# Editing an antibody against a chagasin domain protein

The starting design is an antibody Fv modelled against a proteinase inhibitor I42 chagasin domain-containing protein from Dehalococcoidia. All structures and changes in binding here come from computation, not experiment.

Target: MYQVSVNNPEKKVKKGEYLKFTIANFPPNTALDYNIVQHNEYKSLGLGSVTSDANGGGTFATQLNNNPGKYSITVRNYTYGSAKDDFVIVEE

Starting design: VH: QVQLVQSGAELKKPGASVKLSCKASGYTSTGRGISWVKQATGQGLEWIGEIYLNDGDIYYNEKFKGRATLTADKSTSTAYMELRSLRSEDSAVYFCARLDGQGYLDIWGTGTTVTVSS VL: DIQMTQSPSSLSASVGDRVTITCKASDHINNRLAWYQQKPGQAPRLLISGKNTLATGVPSRFSGSGTGKDYTLTISSLQPEDFATYYCQQRFFLPRTFGGGTKVEIK

The two are predicted to dock like this:
Amino acid sequence: MYQVSVNNPEKKVKKGEYLKFTIANFPPNTALDYNIVQHNEYKSLGLGSVTSDANGGGTFATQLNNNPGKYSITVRNYTYGSAKDDFVIVEE
Amino acid sequence: QVQLVQSGAELKKPGASVKLSCKASGYTSTGRGISWVKQATGQGLEWIGEIYLNDGDIYYNEKFKGRATLTADKSTSTAYMELRSLRSEDSAVYFCARLDGQGYLDIWGTGTTVTVSS
Amino acid sequence: DIQMTQSPSSLSASVGDRVTITCKASDHINNRLAWYQQKPGQAPRLLISGKNTLATGVPSRFSGSGTGKDYTLTISSLQPEDFATYYCQQRFFLPRTFGGGTKVEIK
């Protein structure tokens, strides 16, 4: 239904580089929060906001300067639901 | 009328468990999250965690991880919080509250008082 | 965890006074700030979301402002029914965290 896909090759992001992601099937022209959380942690790295396009999709980027490890990005419409994808932050 | 109906007061001994319920009524939208908030007598508010009924996502305050379990039954619009290995400092009013469309707590239950005493 | 430092912890004011309550976050929270009112024996009530959006049914004498780390709740003309404790809450980071509260007493 709702979709989030990390676009970085092999879903790997070097520390300090940009996480790239695409959303699909969301309500059109809708502000959505995204949240990035390290696996087995409950603290978020921070929220951001993206806005879906007229087709309910879009491609976005956010810079990450966090420790290596496994992470998830969740994109959420608080009324209707969310989508999630996993990625890894690696060293140089 | 949108409201969150919480289960009744609980009296427990140390080491026991309690499972609190929070039933949403009067609301027509789905996918909303339910947060749980603790307030000990004369104290402030402390976020325990939240669960999203539509997709089952759960987030915990690390302070309560390992003792608190959040569950939900989407078909009955009911969220639950179980707190295990109760201690006297768990004596508090426990509120459930609904996340609005922007992630803020717009509807609160009236709270369930849990008293833990030997 | 993001610490939310609220001040003052208590205040007394007269009906008609302008009251301000401040809330400082330990990091930038990008306006993801709410204010709640709690009267004795009751659940909290959402007053303001997104730093400055009034919740449904909240009188216009309540307003919010701020950016970054520093946020303010203002009651422009205090009324007897405004006796309560006020809490700020950030929702930019997990865990969600509340300020320590400000108790407002009417003289």

Numbering runs sequentially along each chain, and residues without a VH or VL label are the target's. CDR-H2 sits against R76 and Y78, with VH D55 and VH D57 forming salt bridges to R76. CDR-L3 follows the loop from S44 to L47, while VL R32 and VL R91 pair with D33.

## 1. VH Y52F and VH D57I

Q: How do VH Y52F and VH D57I change affinity?

A: They probably raise predicted affinity, and both enter the working design. VH F52 packs against R76 and Y78 as the tyrosine did, so the hydroxyl looks dispensable. VH I57 trades salt bridges to R76 and K84 for light contact with T74, R76 and S82. Neither edit can be credited alone.

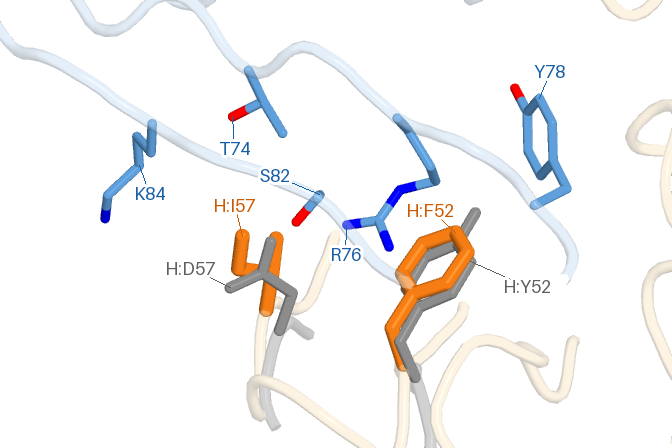
VH D57I and VH Y52F near R76, Y78 and K84, with old side chains gray, new ones orange and target residues blue. The close-ups each come from a single predicted structure, whose polar contacts are dashed; only those that persist from model to model count as bonds in the text.

## 2. VH G31L and VL F93N

Q: Is VH G31L with VL F93N a gain or a loss?

A: Seemingly a wash in the model, so neither is kept. VH L31 loses the glycine's backbone hydrogen bond to T79, and VL N93 only grazes the loop where phenylalanine packed on L45 and G46. New contacts, VH Y59 with V37 and VH K65 with E41, may compensate.

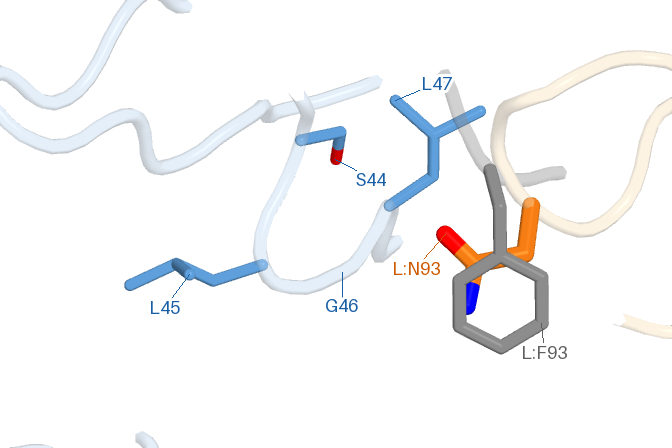
VL F93N beside target residues S44 to L47.

## 3. VH Y59K

Q: Should VH Y59K go into affinity maturation?

A: No; it is predicted to undermine binding severely. The tyrosine lightly touches N35, V37, T74 and R76, whereas the lysine variant cannot be placed reliably. A positive charge near R76 may be unwelcome.

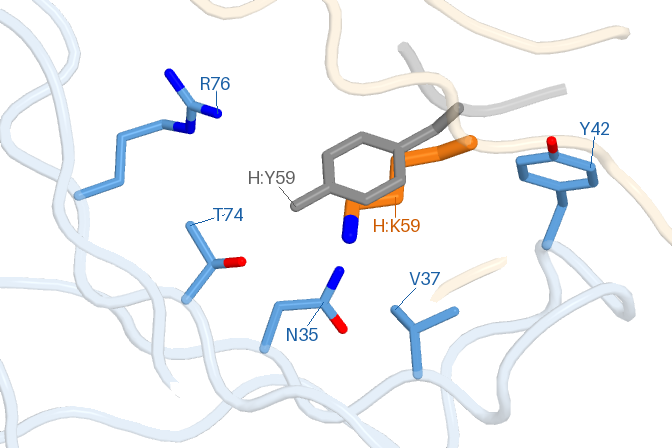
VH Y59K near N35, V37, T74 and R76.

## 4. VL F93V and VL L94P

Q: What do VL F93V and VL L94P do to affinity?

A: They lower it sharply in the model, so both are dropped. VL V93 gives up the packing on L45 and G46. Proline, which has no backbone NH, loses the leucine's hydrogen bond and packing with S44. The antibody shifts, breaking VL R91's salt bridge to D33 and bringing VH E50 near that like charge.

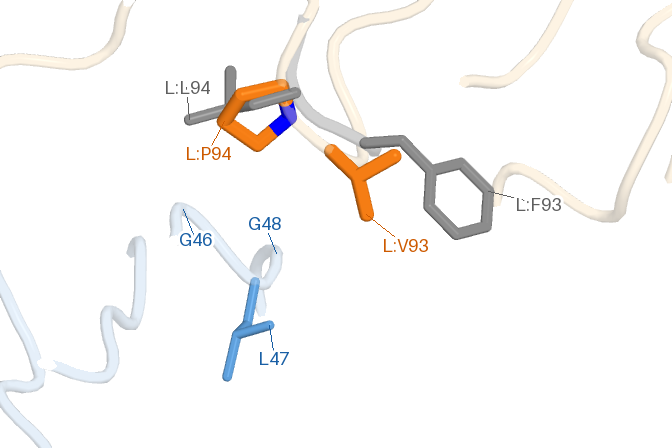
VL L94P and VL F93V near G46, L47 and G48, with the old binder overlaid on the new pose.

## 5. VH G31W and VL L94T

Q: Would you call VH G31W with VL L94T a gain or a loss?

A: A predicted loss, so neither stays. VH W31 packs against T79 but lacks the glycine's hydrogen bond. VL T94 likewise packs on S44 without the backbone bond, and VL F93 stops packing on G46. Either edit could be responsible.

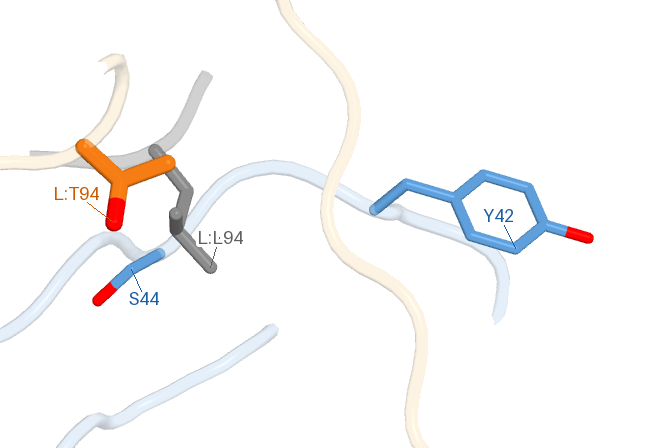
VL L94T beside Y42 and S44.

## 6. VL L94D

Q: Does VL L94D belong in affinity maturation?

A: No; it appears to weaken modelled binding. Aspartate still packs against S44, but the backbone hydrogen bond disappears. Leucine's nonpolar bulk may help seat the backbone for that bond.

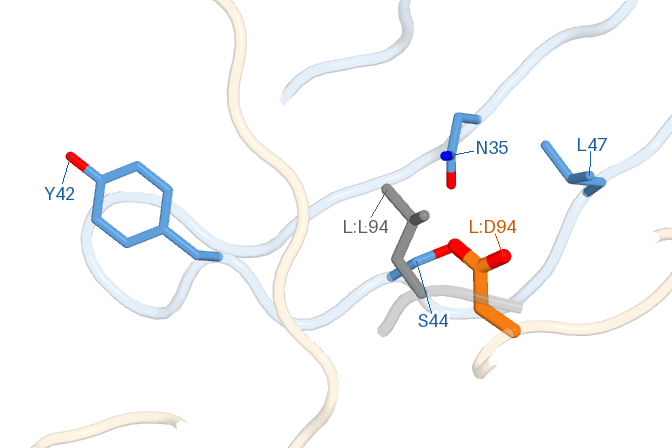
VL L94D near N35, Y42, S44 and L47.

## 7. VH G101D

Q: How does VH G101D affect affinity?

A: It probably raises computed affinity and joins the working design. Like the glycine, this CDR-H3 aspartate only brushes Y78 and T79, but VH L99 now packs against Y78. Replacing a flexible glycine may steady the loop.

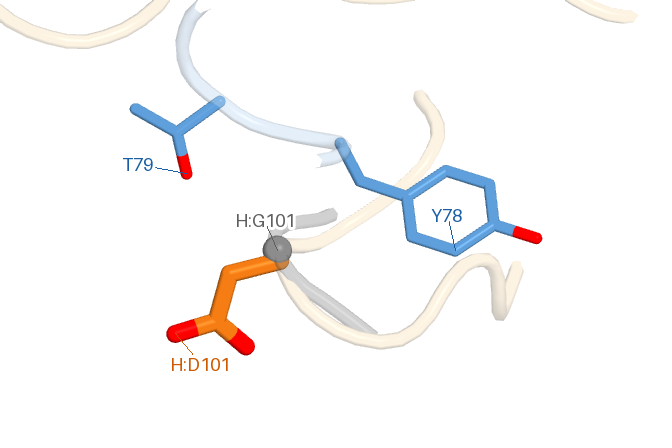
VH G101D beside Y78 and T79.

## 8. VH I57L

Q: Is VH I57L a gain or a loss?

A: Neither, by prediction, so isoleucine stays. Leucine keeps the faint contacts with T74 and R76 and loses the one with S82. Exact branching seems unimportant here.

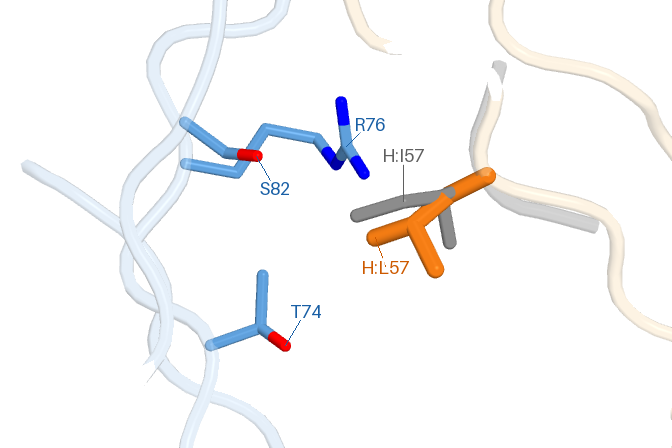
VH I57L near T74, R76 and S82.

## 9. VH I57D and VL F93L

Q: Should VH I57D and VL F93L go forward?

A: No; predicted binding suffers badly. VH D57 restores the salt bridges to R76 and K84, while VL L93 packs on G46 and L47 instead of L45 and G46. These contacts don't explain the drop, though the cost of stripping water from aspartate might offset its bridges.

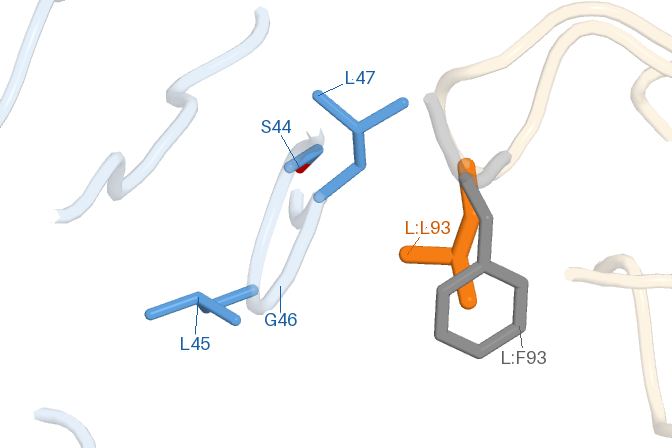
VL F93L along target residues S44 to L47.

## 10. VH I57Q and VL L94D

Q: How do VH I57Q and VL L94D change affinity?

A: Predicted affinity falls steeply, and both are discarded. VH Q57 just brushes R76 and S82, and VL D94 again loses the S44 bond. VH N54's hydrogen bond to Y80 also goes, as does packing on Y42 and Y78. VL L94D alone cost less in an earlier design, hinting that glutamine adds to the damage.

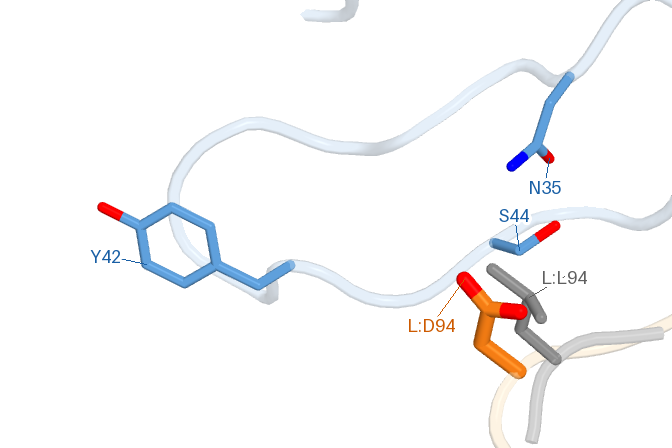
VL L94D near N35, Y42 and S44.

## 11. VH G103D

Q: Does VH G103D count as a gain or a loss?

A: A large predicted loss, so it is left out. The glycine sits lightly against Y78; with aspartate, no dependable binding geometry emerges. The side chain may crowd the loop or repel D33.

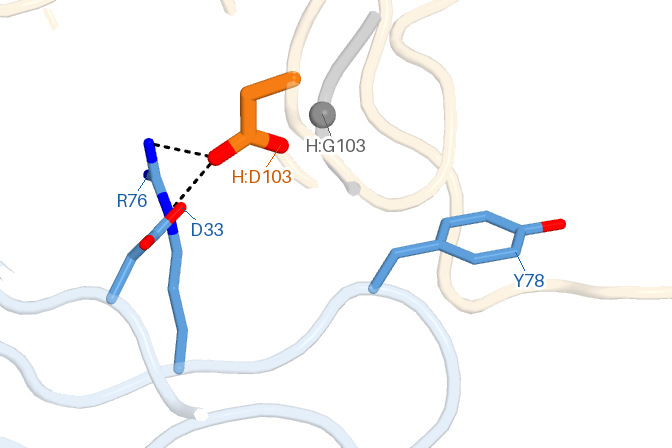
VH G103D near D33, R76 and Y78.

## 12. VH Q102T

Q: Should VH Q102T go into affinity maturation?

A: Yes; it seems to boost modelled binding and enters the working design. Glutamine grazes Y78, and threonine grazes both Y78 and D33. Such slight contacts explain little, but a shorter, branched side chain may stiffen CDR-H3.

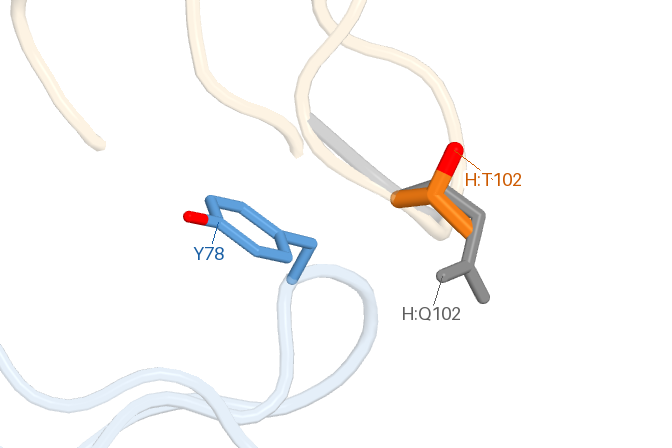
VH Q102T beside Y78.

## 13. VH D100N and VL L33F

Q: What happens to affinity with VH D100N and VL L33F?

A: It is predicted to rise, and both are kept. VH N100 sheds a negative charge while keeping the slight touch on Y78. Neither leucine nor phenylalanine at VL 33 makes lasting contact with the target. Any benefit is probably indirect, and could come from either edit.

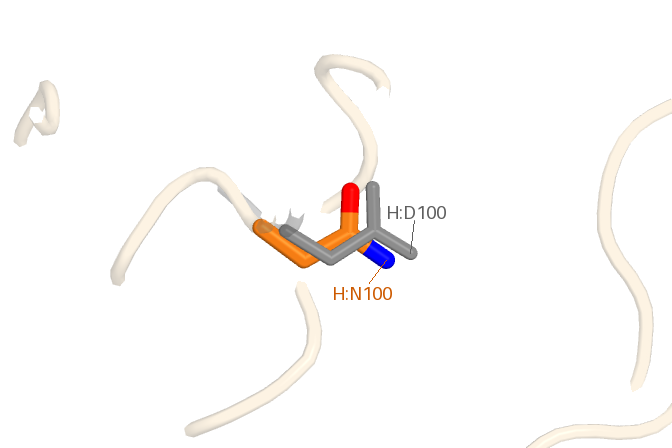
VH D100N, with no target residue close enough to draw.

## 14. VH N100V and VL P95T

Q: Is VH N100V with VL P95T a gain or a loss?

A: A heavy loss in the model, so neither is adopted. The asparagine skims Y78 and the proline skims Y42, but the variant has no trustworthy placement. Either edit could distort its loop, since proline restrains the backbone and valine allows fewer conformations than asparagine.

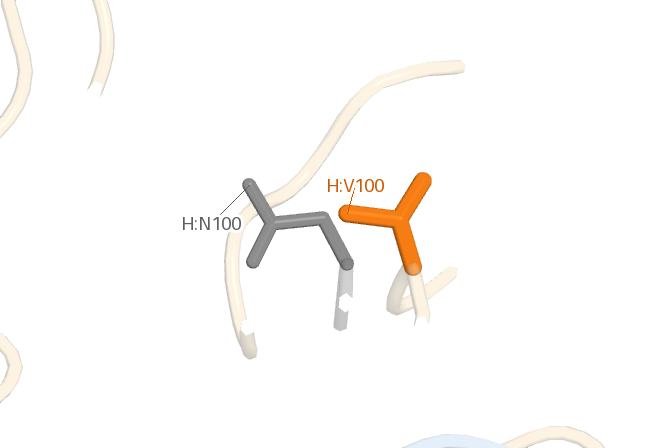
VH N100V, with no target residue near enough to show.

## 15. VL L94R

Q: Is VL L94R worth taking forward?

A: No; it is expected to weaken binding greatly. Arginine loses both the hydrogen bond and the packing with S44, merely brushing N35, Y42, K43 and S44. It may be too long for this spot, and its charge may repel K43.

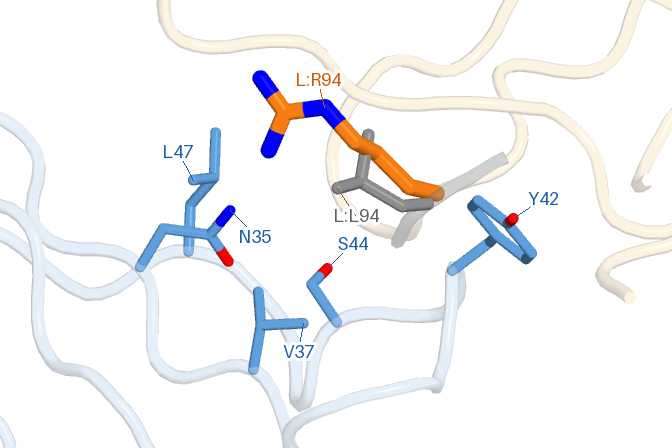
VL L94R among N35, V37, Y42, S44 and L47.

## 16. VH D101Y

Q: How does VH D101Y change affinity?

A: It probably lowers computed affinity, so aspartate stays. Tyrosine touches Y78 and T79 as lightly as aspartate does, and VL L94 gains packing on K43. The contacts leave the loss unexplained.

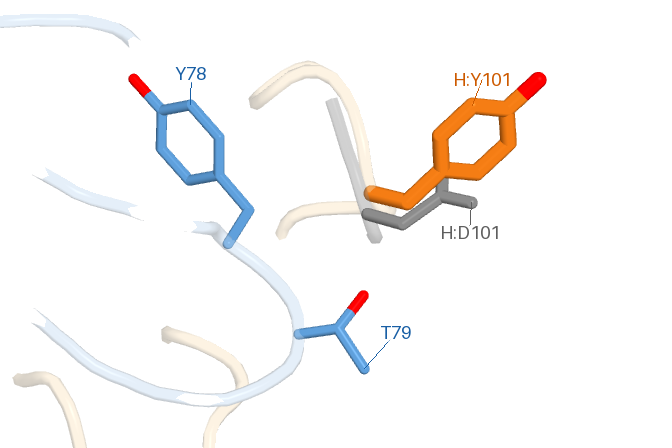
VH D101Y beside Y78 and T79.

## What this target wants

The best design is variant 13, carrying VH Y52F, D57I, D100N, G101D and Q102T, plus VL L33F. Its predicted binding is far better than the starting design's, and its interface is modelled with confidence.

Final design: VH: QVQLVQSGAELKKPGASVKLSCKASGYTSTGRGISWVKQATGQGLEWIGEIFLNDGIIYYNEKFKGRATLTADKSTSTAYMELRSLRSEDSAVYFCARLNDTGYLDIWGTGTTVTVSS VL: DIQMTQSPSSLSASVGDRVTITCKASDHINNRFAWYQQKPGQAPRLLISGKNTLATGVPSRFSGSGTGKDYTLTISSLQPEDFATYYCQQRFFLPRTFGGGTKVEIK

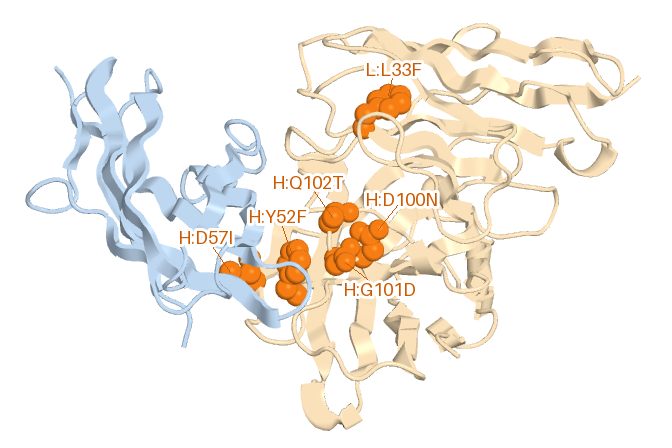
The final complex, target pale blue and binder pale orange, with side chains that differ from the start as orange spheres.

Along the S44 to L47 loop, the predictions favor nonpolar side chains paired with backbone hydrogen bonds, supplied by VL F92, F93 and L94. Leucine at VL 94 looks especially valuable, as every variant replacing it fares worse. Nearby, VL R32 and VL R91 pair with D33, and VL D1 with K43.

Around R76 and Y78, the favored arrangement has an aromatic ring at VH 52, an acid at VH 55 and isoleucine or leucine at VH 57, with VH G31 and VH N54 bonding to the backbone of T79 and Y80. In CDR-H3, VH L99 packs on Y78, followed by small polar residues at VH 100 to 102 and glycine at VH 103.

The predictions argue against charge at VL 94, lysine at VH 59, tyrosine at VH 101 and aspartate at VH 103, and against assuming that an extra salt bridge makes a better design.